Designing a minibinder for a Cystobacterineae zinc/iron-chelating domain-containing protein

A phenylalanine on an exposed strand marks the binding site of this target, a zinc/iron-chelating domain-containing protein from Cystobacterineae. The 63-residue starting binder lays its fourth strand alongside, with a helix and a loop reaching neighbouring surfaces. Every structure and effect described here is computed, and none is measured.

Target sequence: MKLAEETPGSGDLRIAWRRAVTETKAVLQKADAAWSRHGCPASGECCQLSVTKRQPFLWPSEWKLLEEQLKRSRRPMPAPRPDGACPFLDAQGKRCTVYESRPFGCRTFFCHRITGPAKVPSEDTNTLLDRLAALNLAVDAEAAPRAMLEWCADAEP

Starting binder: MSKRERSLRRVFEAEDIEPEGEPELIREDDGVSVYTFRRDGERYRVILYFSRHDFIYNVEIIQ

Predicted starting complex, target first:
């Protein structure tokens, strides 16, 4: 007797993504701990794309974490900015409005600000990046990181 | 086209950049690629940061 071939339902994917997002939050918390030994000056410069011209790339689980913060805060999806800076940067260009849910790329920023050539990620950094990739690929084999600006543009109402 | 090259194209799309001519690769290491390109007559560098499996997690553009 041949069993009917099952197609994944949207409810199953919703549950799978919820679990991946929870685990992603844990990975991002470990990233903060790994970088905390150098003391953050709290200047907000690492989140100011207009100054550094930096753009993080996000896995779907990282984007979903940002969406959850917007929902908790009852805040709308931010529109793309004319200056090309991160849509989550505040109007004054000083602070990230979703700081607690920053993607991995925003948490490693200080390594790139030290003078000298760009440095390859450490083994500890790669361990976290591997975990992040595994969490997303386990739910969707075609998942890939996308630029913050791409995510925001696709989410524009 | 390699995974890193696709990432560069996605960066240009996300930043709404149309480079003048072909971007030039000037550095490629484990976890880092650096290109130069021109836009509006100005020279820029774009730095792409990758995991060891070539998944991009950050990009930086410097004039």
């Amino acid at each position: 007797m041949k069993l009917a071939e099952e197609t994944p339902g949207s409810g199953d994917l919703r549950i799978a993504w919820r679990r991946a997002v929870t685990e992603t939050k844990a990975v991002l918390q470990k990233a903060d701990a790994a970088w905390s030994r150098h003391g953050c000056p709290a200047s907000g410069e690492c989140c100011q794309l207009s100054v550094t011209k930096r753009q993080p790339f996000l896995w779907p689980s990282e984007w979903k974490l940002l969406e959850e913060q917007l929902k908790r805060s009852r805040r709308p999806m931010p529109a793309p900015r004319p200056d090309g800076a991160c849509p989550f940067l505040d109007a004054q260009g000083k602070r990230c409005t979703v700081y607690e849910s920053r993607p991995f790329g925003c948490r490693t920023f200080f390594c790139h600000r030290i003078t000298g050539p760009a440095k390859v990620p450490s083994e500890d950094t790669n361990t976290l990046l591997d975990r992040l990739a595994a969490l997303n690929l386990a739910v969707d084999a075609e998942a890939a990181p996308r630029a913050m600006l791409e995510w925001c543009a696709d989410a524009e109402p | 086209m390699s995974k890193r090259e696709r990432s560069l194209r996605r960066v240009f799309e996300a930043e709404d950049i149309e480079p003048e001519g072909e971007p030039e690769l000037i550095r490629e290491d484990d976890g880092v690629s650096v290109y130069t390109f021109r836009r509006d007559g100005e020279r820029y560098r774009v730095i792409l940061y990758f995991s060891r499996h070539d998944f991009i997690y950050n990009v930086e553009i410097i004039q």

Each variant is made from the incumbent, the best design so far. Substitutions always refer to the binder.

1. How does D29F with G31M rate for predicted binding? Harmful, most likely. Binder G31 only grazes target P121, whereas methionine packs against P121 and N126. Position 29, on the first strand, loses its faint touch on target V120, and binder R27, V32 and Y49 lose contacts with the target's A118–V120 loop. The added bulk may displace this edge of the sheet.

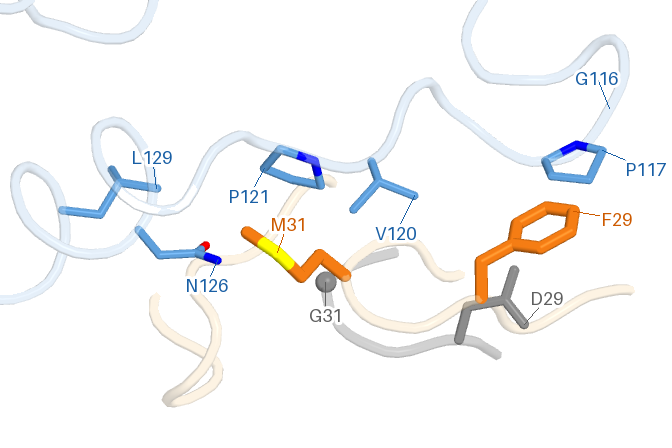
G31M and D29F near target V120, P121 and N126, with old side chains gray, new ones orange and target residues blue. The close-ups each come from a single predicted structure, whose polar contacts are dashed; the text follows the consensus of the predictions, so the two can differ.

2. Which is predicted to bind more strongly, V32I with S51H or the incumbent? The incumbent, by far. Binder V32 rests on target V120 and binder S51 on target L129, but the variant has no reliable docked structure. Both side chains grow, so crowding is plausible at either site.

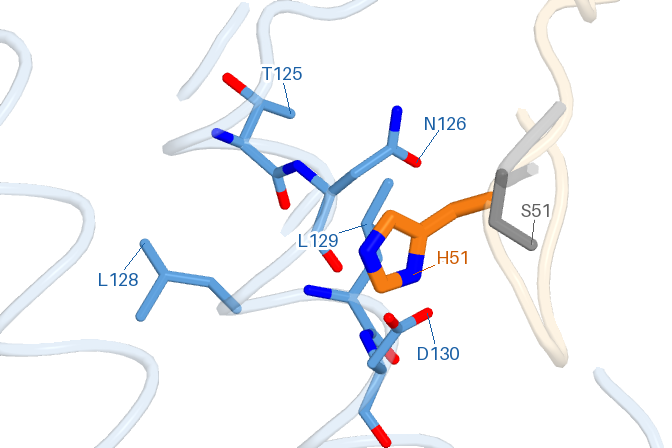
S51H near target N126 and L129, overlaid on the incumbent's pose.

3. Is predicted binding enhanced by G31N with F55Y? No, it is essentially unaltered. The new loop asparagine hydrogen-bonds to target N126, and tyrosine covers the same hydrophobic patch as phenylalanine: target W59, A133, L137 and P145. The loop contacts lost in variant 1 vanish here too, so their loss need not be costly. The incumbent stays.

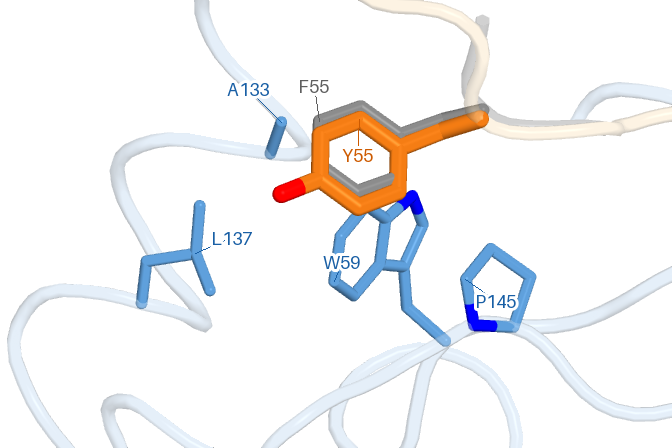
F55Y among target W59, A133, L137 and P145.

4. What does E13R do to predicted binding? It is most likely very harmful. Binder E13, on the first helix, has no lasting contact with the target, yet reversing its charge leaves no dependable pose. The contacts do not explain this.

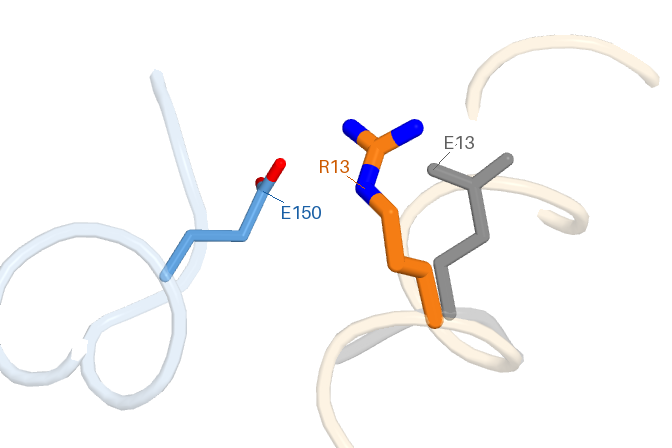
E13R near target E150, overlaid on the incumbent's pose.

5. How does V59E with E60I rank against the incumbent? Far weaker in the prediction, with no trustworthy pose. Binder V59 pairs its backbone with target Q55 and packs against Q55 and F57, while binder E60 forms a salt bridge with target R54. Placing a charge against the aromatic ring could be costly, although the bridge is removed at the same time.

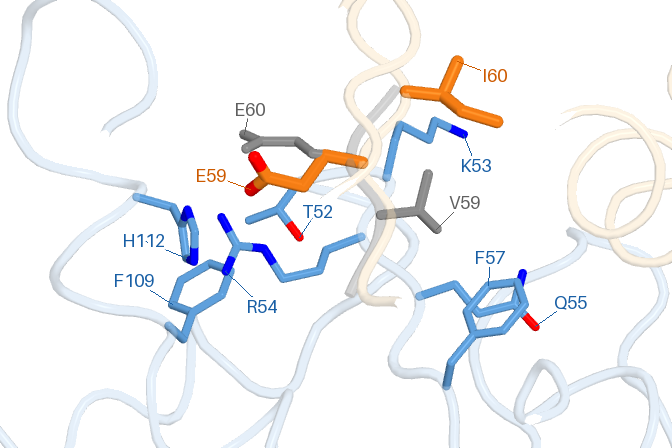
V59E and E60I near target R54, Q55 and F57, overlaid on the incumbent's pose.

6. Does R27F with Y57F enhance predicted binding? No, it diminishes it. Binder R27 hydrogen-bonds to the backbone of target A118, which a phenylalanine side chain cannot do. Binder position 57 keeps its backbone pairing with target F57 and its packing on L129, but trades target F104 for P121. Either change could be responsible.

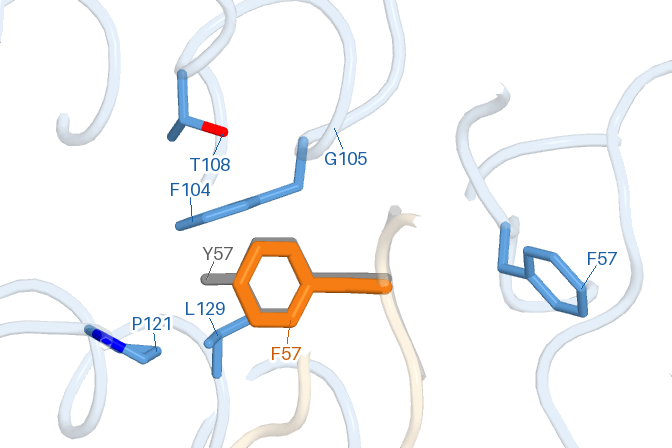
Y57F near target F57, F104, P121 and L129.

7. How does R10E with V59I rate for predicted binding? Very harmful, most likely, and no convincing pose emerges. Binder R10 lies at the fringe of target E150, where a glutamate could be repelled. Isoleucine adds bulk where binder V59 already meets target Q55 and F57, perhaps obstructing the paired strands.

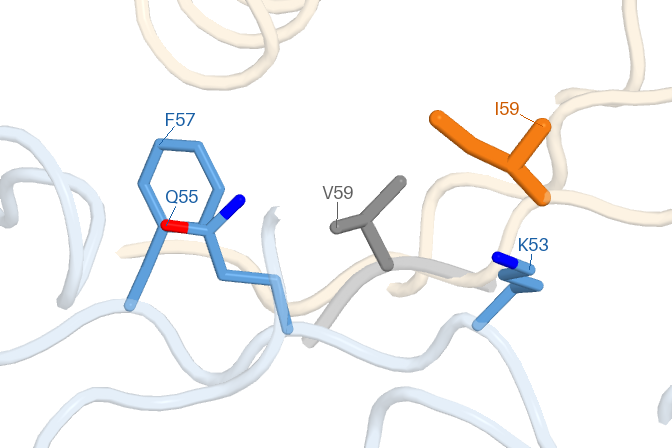
V59I near target Q55 and F57, overlaid on the incumbent's pose.

8. Which is predicted to bind more strongly, A14V with F55Y or the incumbent? The variant appears stronger and becomes the incumbent. Binder A14 merely brushes the target, whereas valine packs against target A147 and E150. Tyrosine keeps the contacts of binder F55. Elsewhere, binder R52 gains packing on target D130, and binder V59 loses it on target Q55. Better filling beside the helix is a plausible cause, though neither substitution is tested alone.

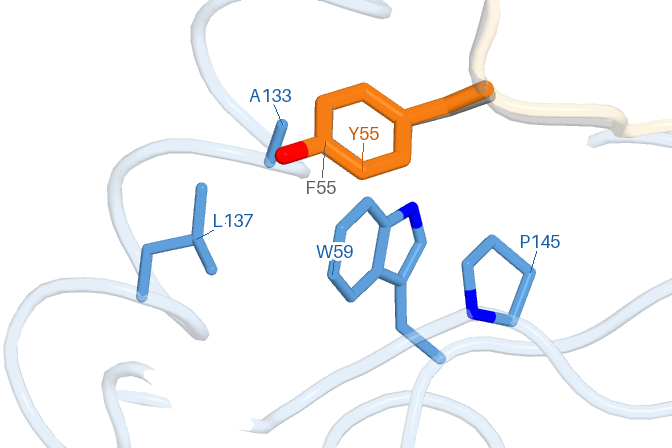
F55Y beside target W59, A133, L137 and P145.

9. Is predicted binding enhanced by R10M with I47V? No, it is diminished. In the new incumbent, binder R10 forms a salt bridge with target E150. Methionine packs against target F57 instead, and binder V14 loses its packing on E150. Position 47, on the third strand, only skims target A118 with either side chain. The cost cannot be assigned to one substitution.

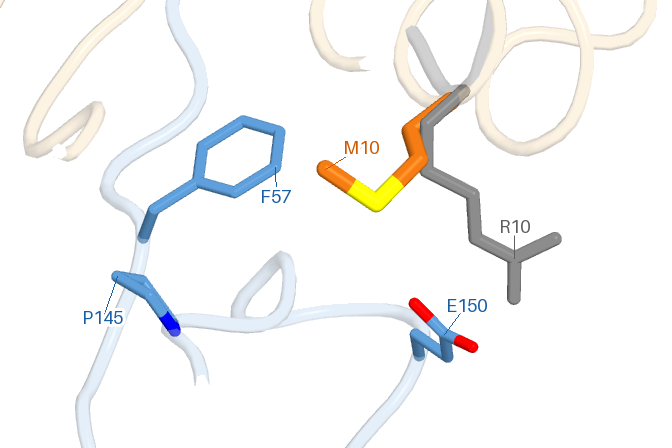
R10M near target F57, P145 and E150.

10. How does E60A rate for predicted binding? Neutral, most likely. Alanine gives up the packing and salt bridge with target R54, while binder N58 picks up a hydrogen bond to that arginine. The bridge seems dispensable, which shifts suspicion in variant 5 toward V59E. The incumbent stays.

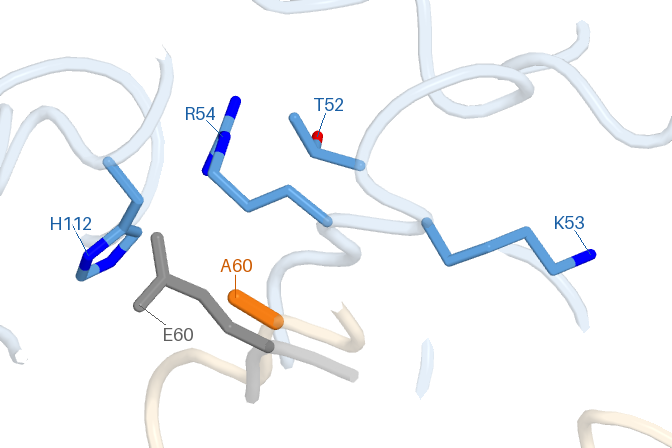
E60A near target T52, K53 and R54.

11. How does V59A rank against the incumbent? It is predicted to bind more strongly and is carried forward. Alanine loses valine's packing on target F57 but keeps the backbone hydrogen bonding with target Q55, and binder Y57 gains packing on target P121. A smaller side chain may let the strands settle together, consistent with the poor showing of the variants carrying glutamate or isoleucine here.

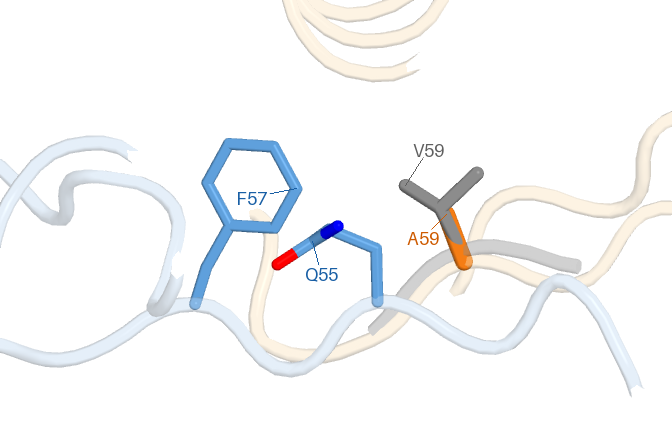
V59A beside target Q55 and F57.

12. Does E13R with G31S enhance predicted binding? No, it is greatly diminished, with no reliable pose. Binder G31 lightly touches target V120 and P121, and E13 has no stable contact. Because E13R alone has the same effect in variant 4, little can be learned about serine.

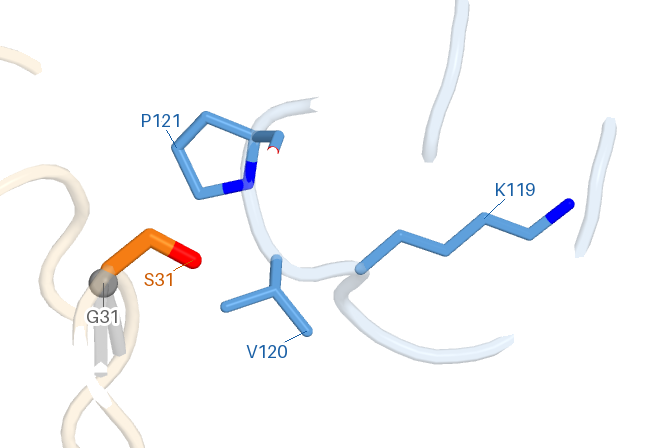
G31S near target K119, V120 and P121, overlaid on the incumbent's pose.

13. What does E13R with L48M do to predicted binding? It is most likely very harmful, leaving the pose unresolved. Neither binder E13 nor L48, on the third strand, holds a contact with the target. The recurring arginine is the likelier culprit.

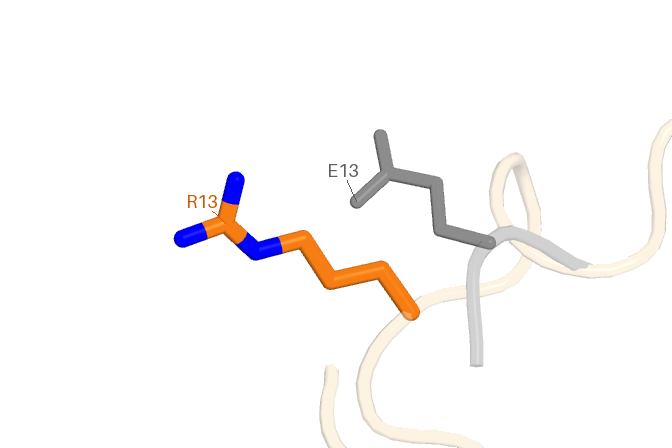
E13R overlaid on the incumbent's pose, with no target residue close enough to draw.

14. Which is predicted to bind more strongly, E13R with E15M or the incumbent? Neither; they look equivalent, and the incumbent stays. The arginine grazes target E150, while methionine replaces binder E15's hydrogen bond to target Q55 with packing on K53 and Q55. Binder V32 and Y49 gain contacts with target A118, and binder Y57 leaves target P121. E15M seems to offset E13R, for reasons the contacts leave unclear.

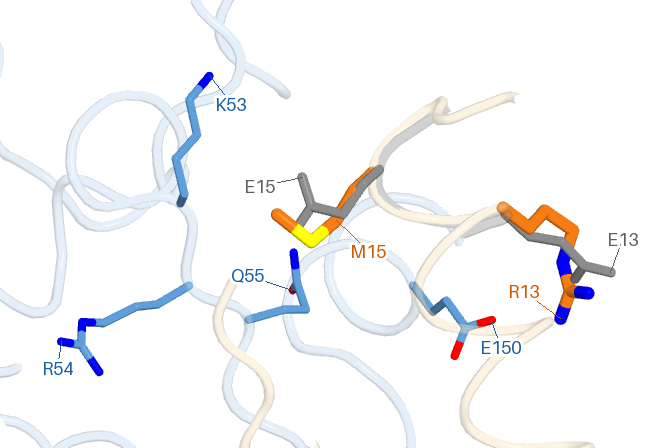
E15M and E13R near target K53, Q55 and E150.

15. Is predicted binding enhanced by V14I with E15Q? No, it is diminished. In the incumbent, binder V14 packs against target Q55, A147, L149 and E150, and isoleucine keeps all but Q55. Glutamine at 15 also loses the hydrogen bond to target Q55. The helix may fit less closely against that strand, through either substitution.

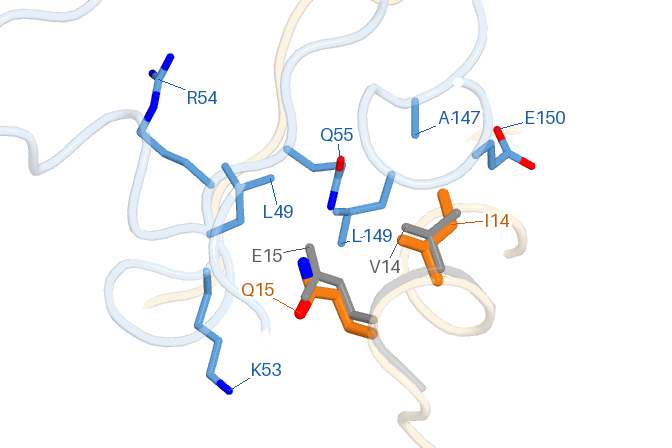
V14I and E15Q near target Q55, A147, L149 and E150.

16. How does E13R alone rate for predicted binding on the present incumbent? Very harmful, most likely. Again, changing a binder residue with no persistent target contact leaves no credible pose. This supports the view that methionine at 15 makes the difference in variant 14.

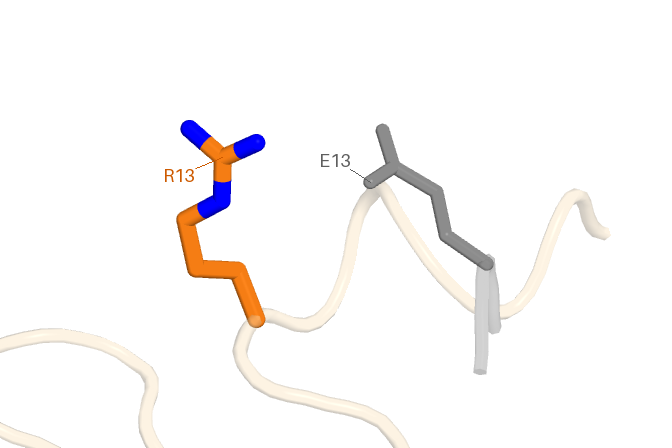
E13R overlaid on the incumbent's pose, with no target residue within drawing range.

17. How does S2T with R10A rank against the incumbent? They look equivalent in the prediction, so nothing is carried forward. Binder position 2 makes no lasting contact either way. Alanine at 10 exchanges the salt bridge with target E150 for packing on target F57, and binder Y57 loses target P121. Losing that bridge is therefore unlikely to explain variant 9 by itself.

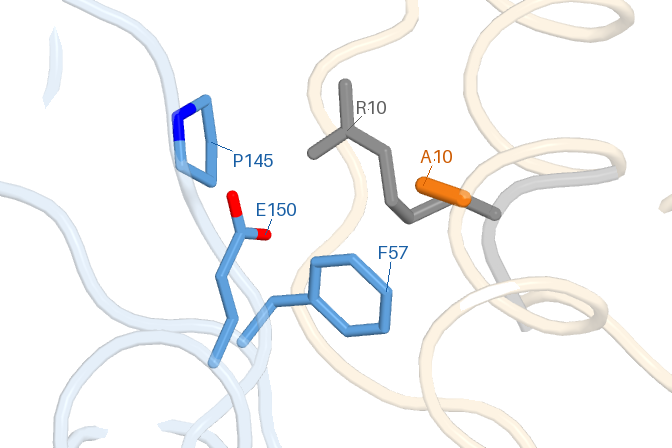
R10A near target F57, P145 and E150.

18. Does R10K with E15D enhance predicted binding? No, it is essentially unaltered, and the incumbent stays. Both charges are conserved: lysine keeps the bridge to target E150 and adds packing on E150 and F57, while aspartate keeps the hydrogen bond to target Q55 and packs on K53. Binder E60 loses its bridge to target R54, and binder Y57 its packing on target P121.

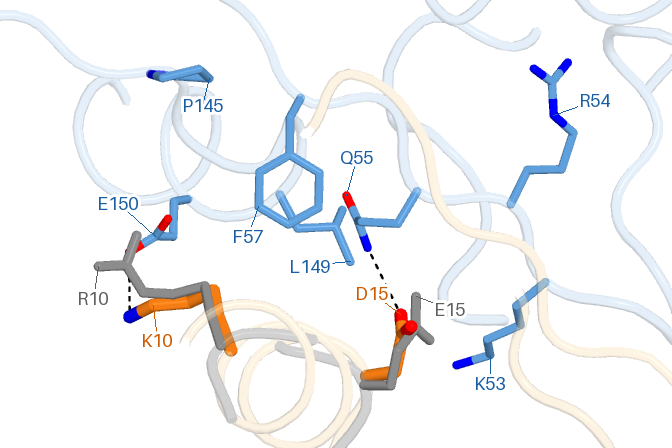
R10K and E15D near target K53, Q55, F57 and E150.

19. How does R10A with E15F rate for predicted binding? Neutral, most likely, so the incumbent stays. Alanine again rests on target F57, and phenylalanine lies along target K53, R54 and Q55, whose side chains offer nonpolar stems. Binder Y49 loses its packing on target A118. The new packing may compensate for the lost salt bridge to target E150 and hydrogen bond to Q55.

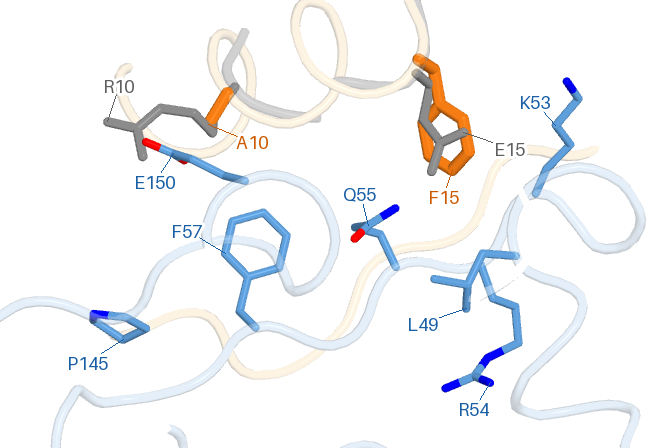
E15F and R10A near target K53, R54, Q55, F57 and E150.

The best design is variant 11, carrying A14V, F55Y and V59A. It is predicted to bind far better than the start, and its interface is modelled with confidence.

Final binder: MSKRERSLRRVFEVEDIEPEGEPELIREDDGVSVYTFRRDGERYRVILYFSRHDYIYNAEIIQ

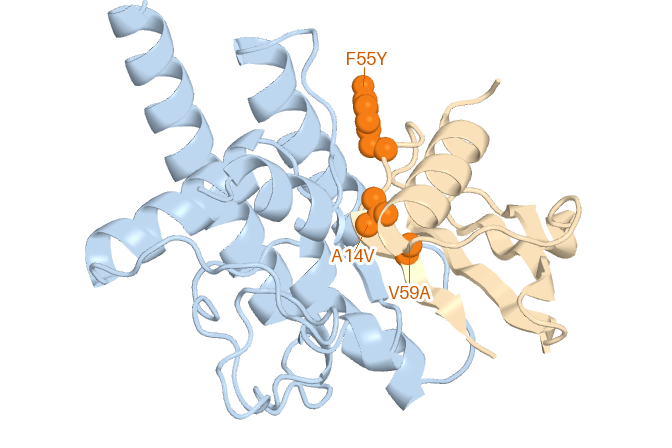
The final complex, with the target pale blue, the binder pale orange and side chains that differ from the start as orange spheres.

The predictions favor a binder that pairs its backbone with the target's exposed strand, through binder positions 57, 59 and 61 against target F57, Q55 and K53. Position 59 does best with a small side chain, alanine, while binder V11 and I56 cover target F57. Binder Y57 packs against target F104, P121 and L129, and either phenylalanine or tyrosine at 55 suits the patch around target W59 and L137. Valine at 14 fits beside target A147, L149 and E150. Binder R52 bridges target E123 and D130, though its importance is untested.

The salt bridges from binder positions 10 and 60 appear optional, and position 15 accepts acidic or hydrophobic side chains in the combinations tried. The clearest thing to avoid is arginine at 13, tolerated only alongside E15M. Paired substitutions also argue, less firmly, against glutamate or isoleucine at 59, glutamate at 10, extra bulk at 14, 29, 31, 32 or 51, and replacing binder R27 and Y57 together with phenylalanine.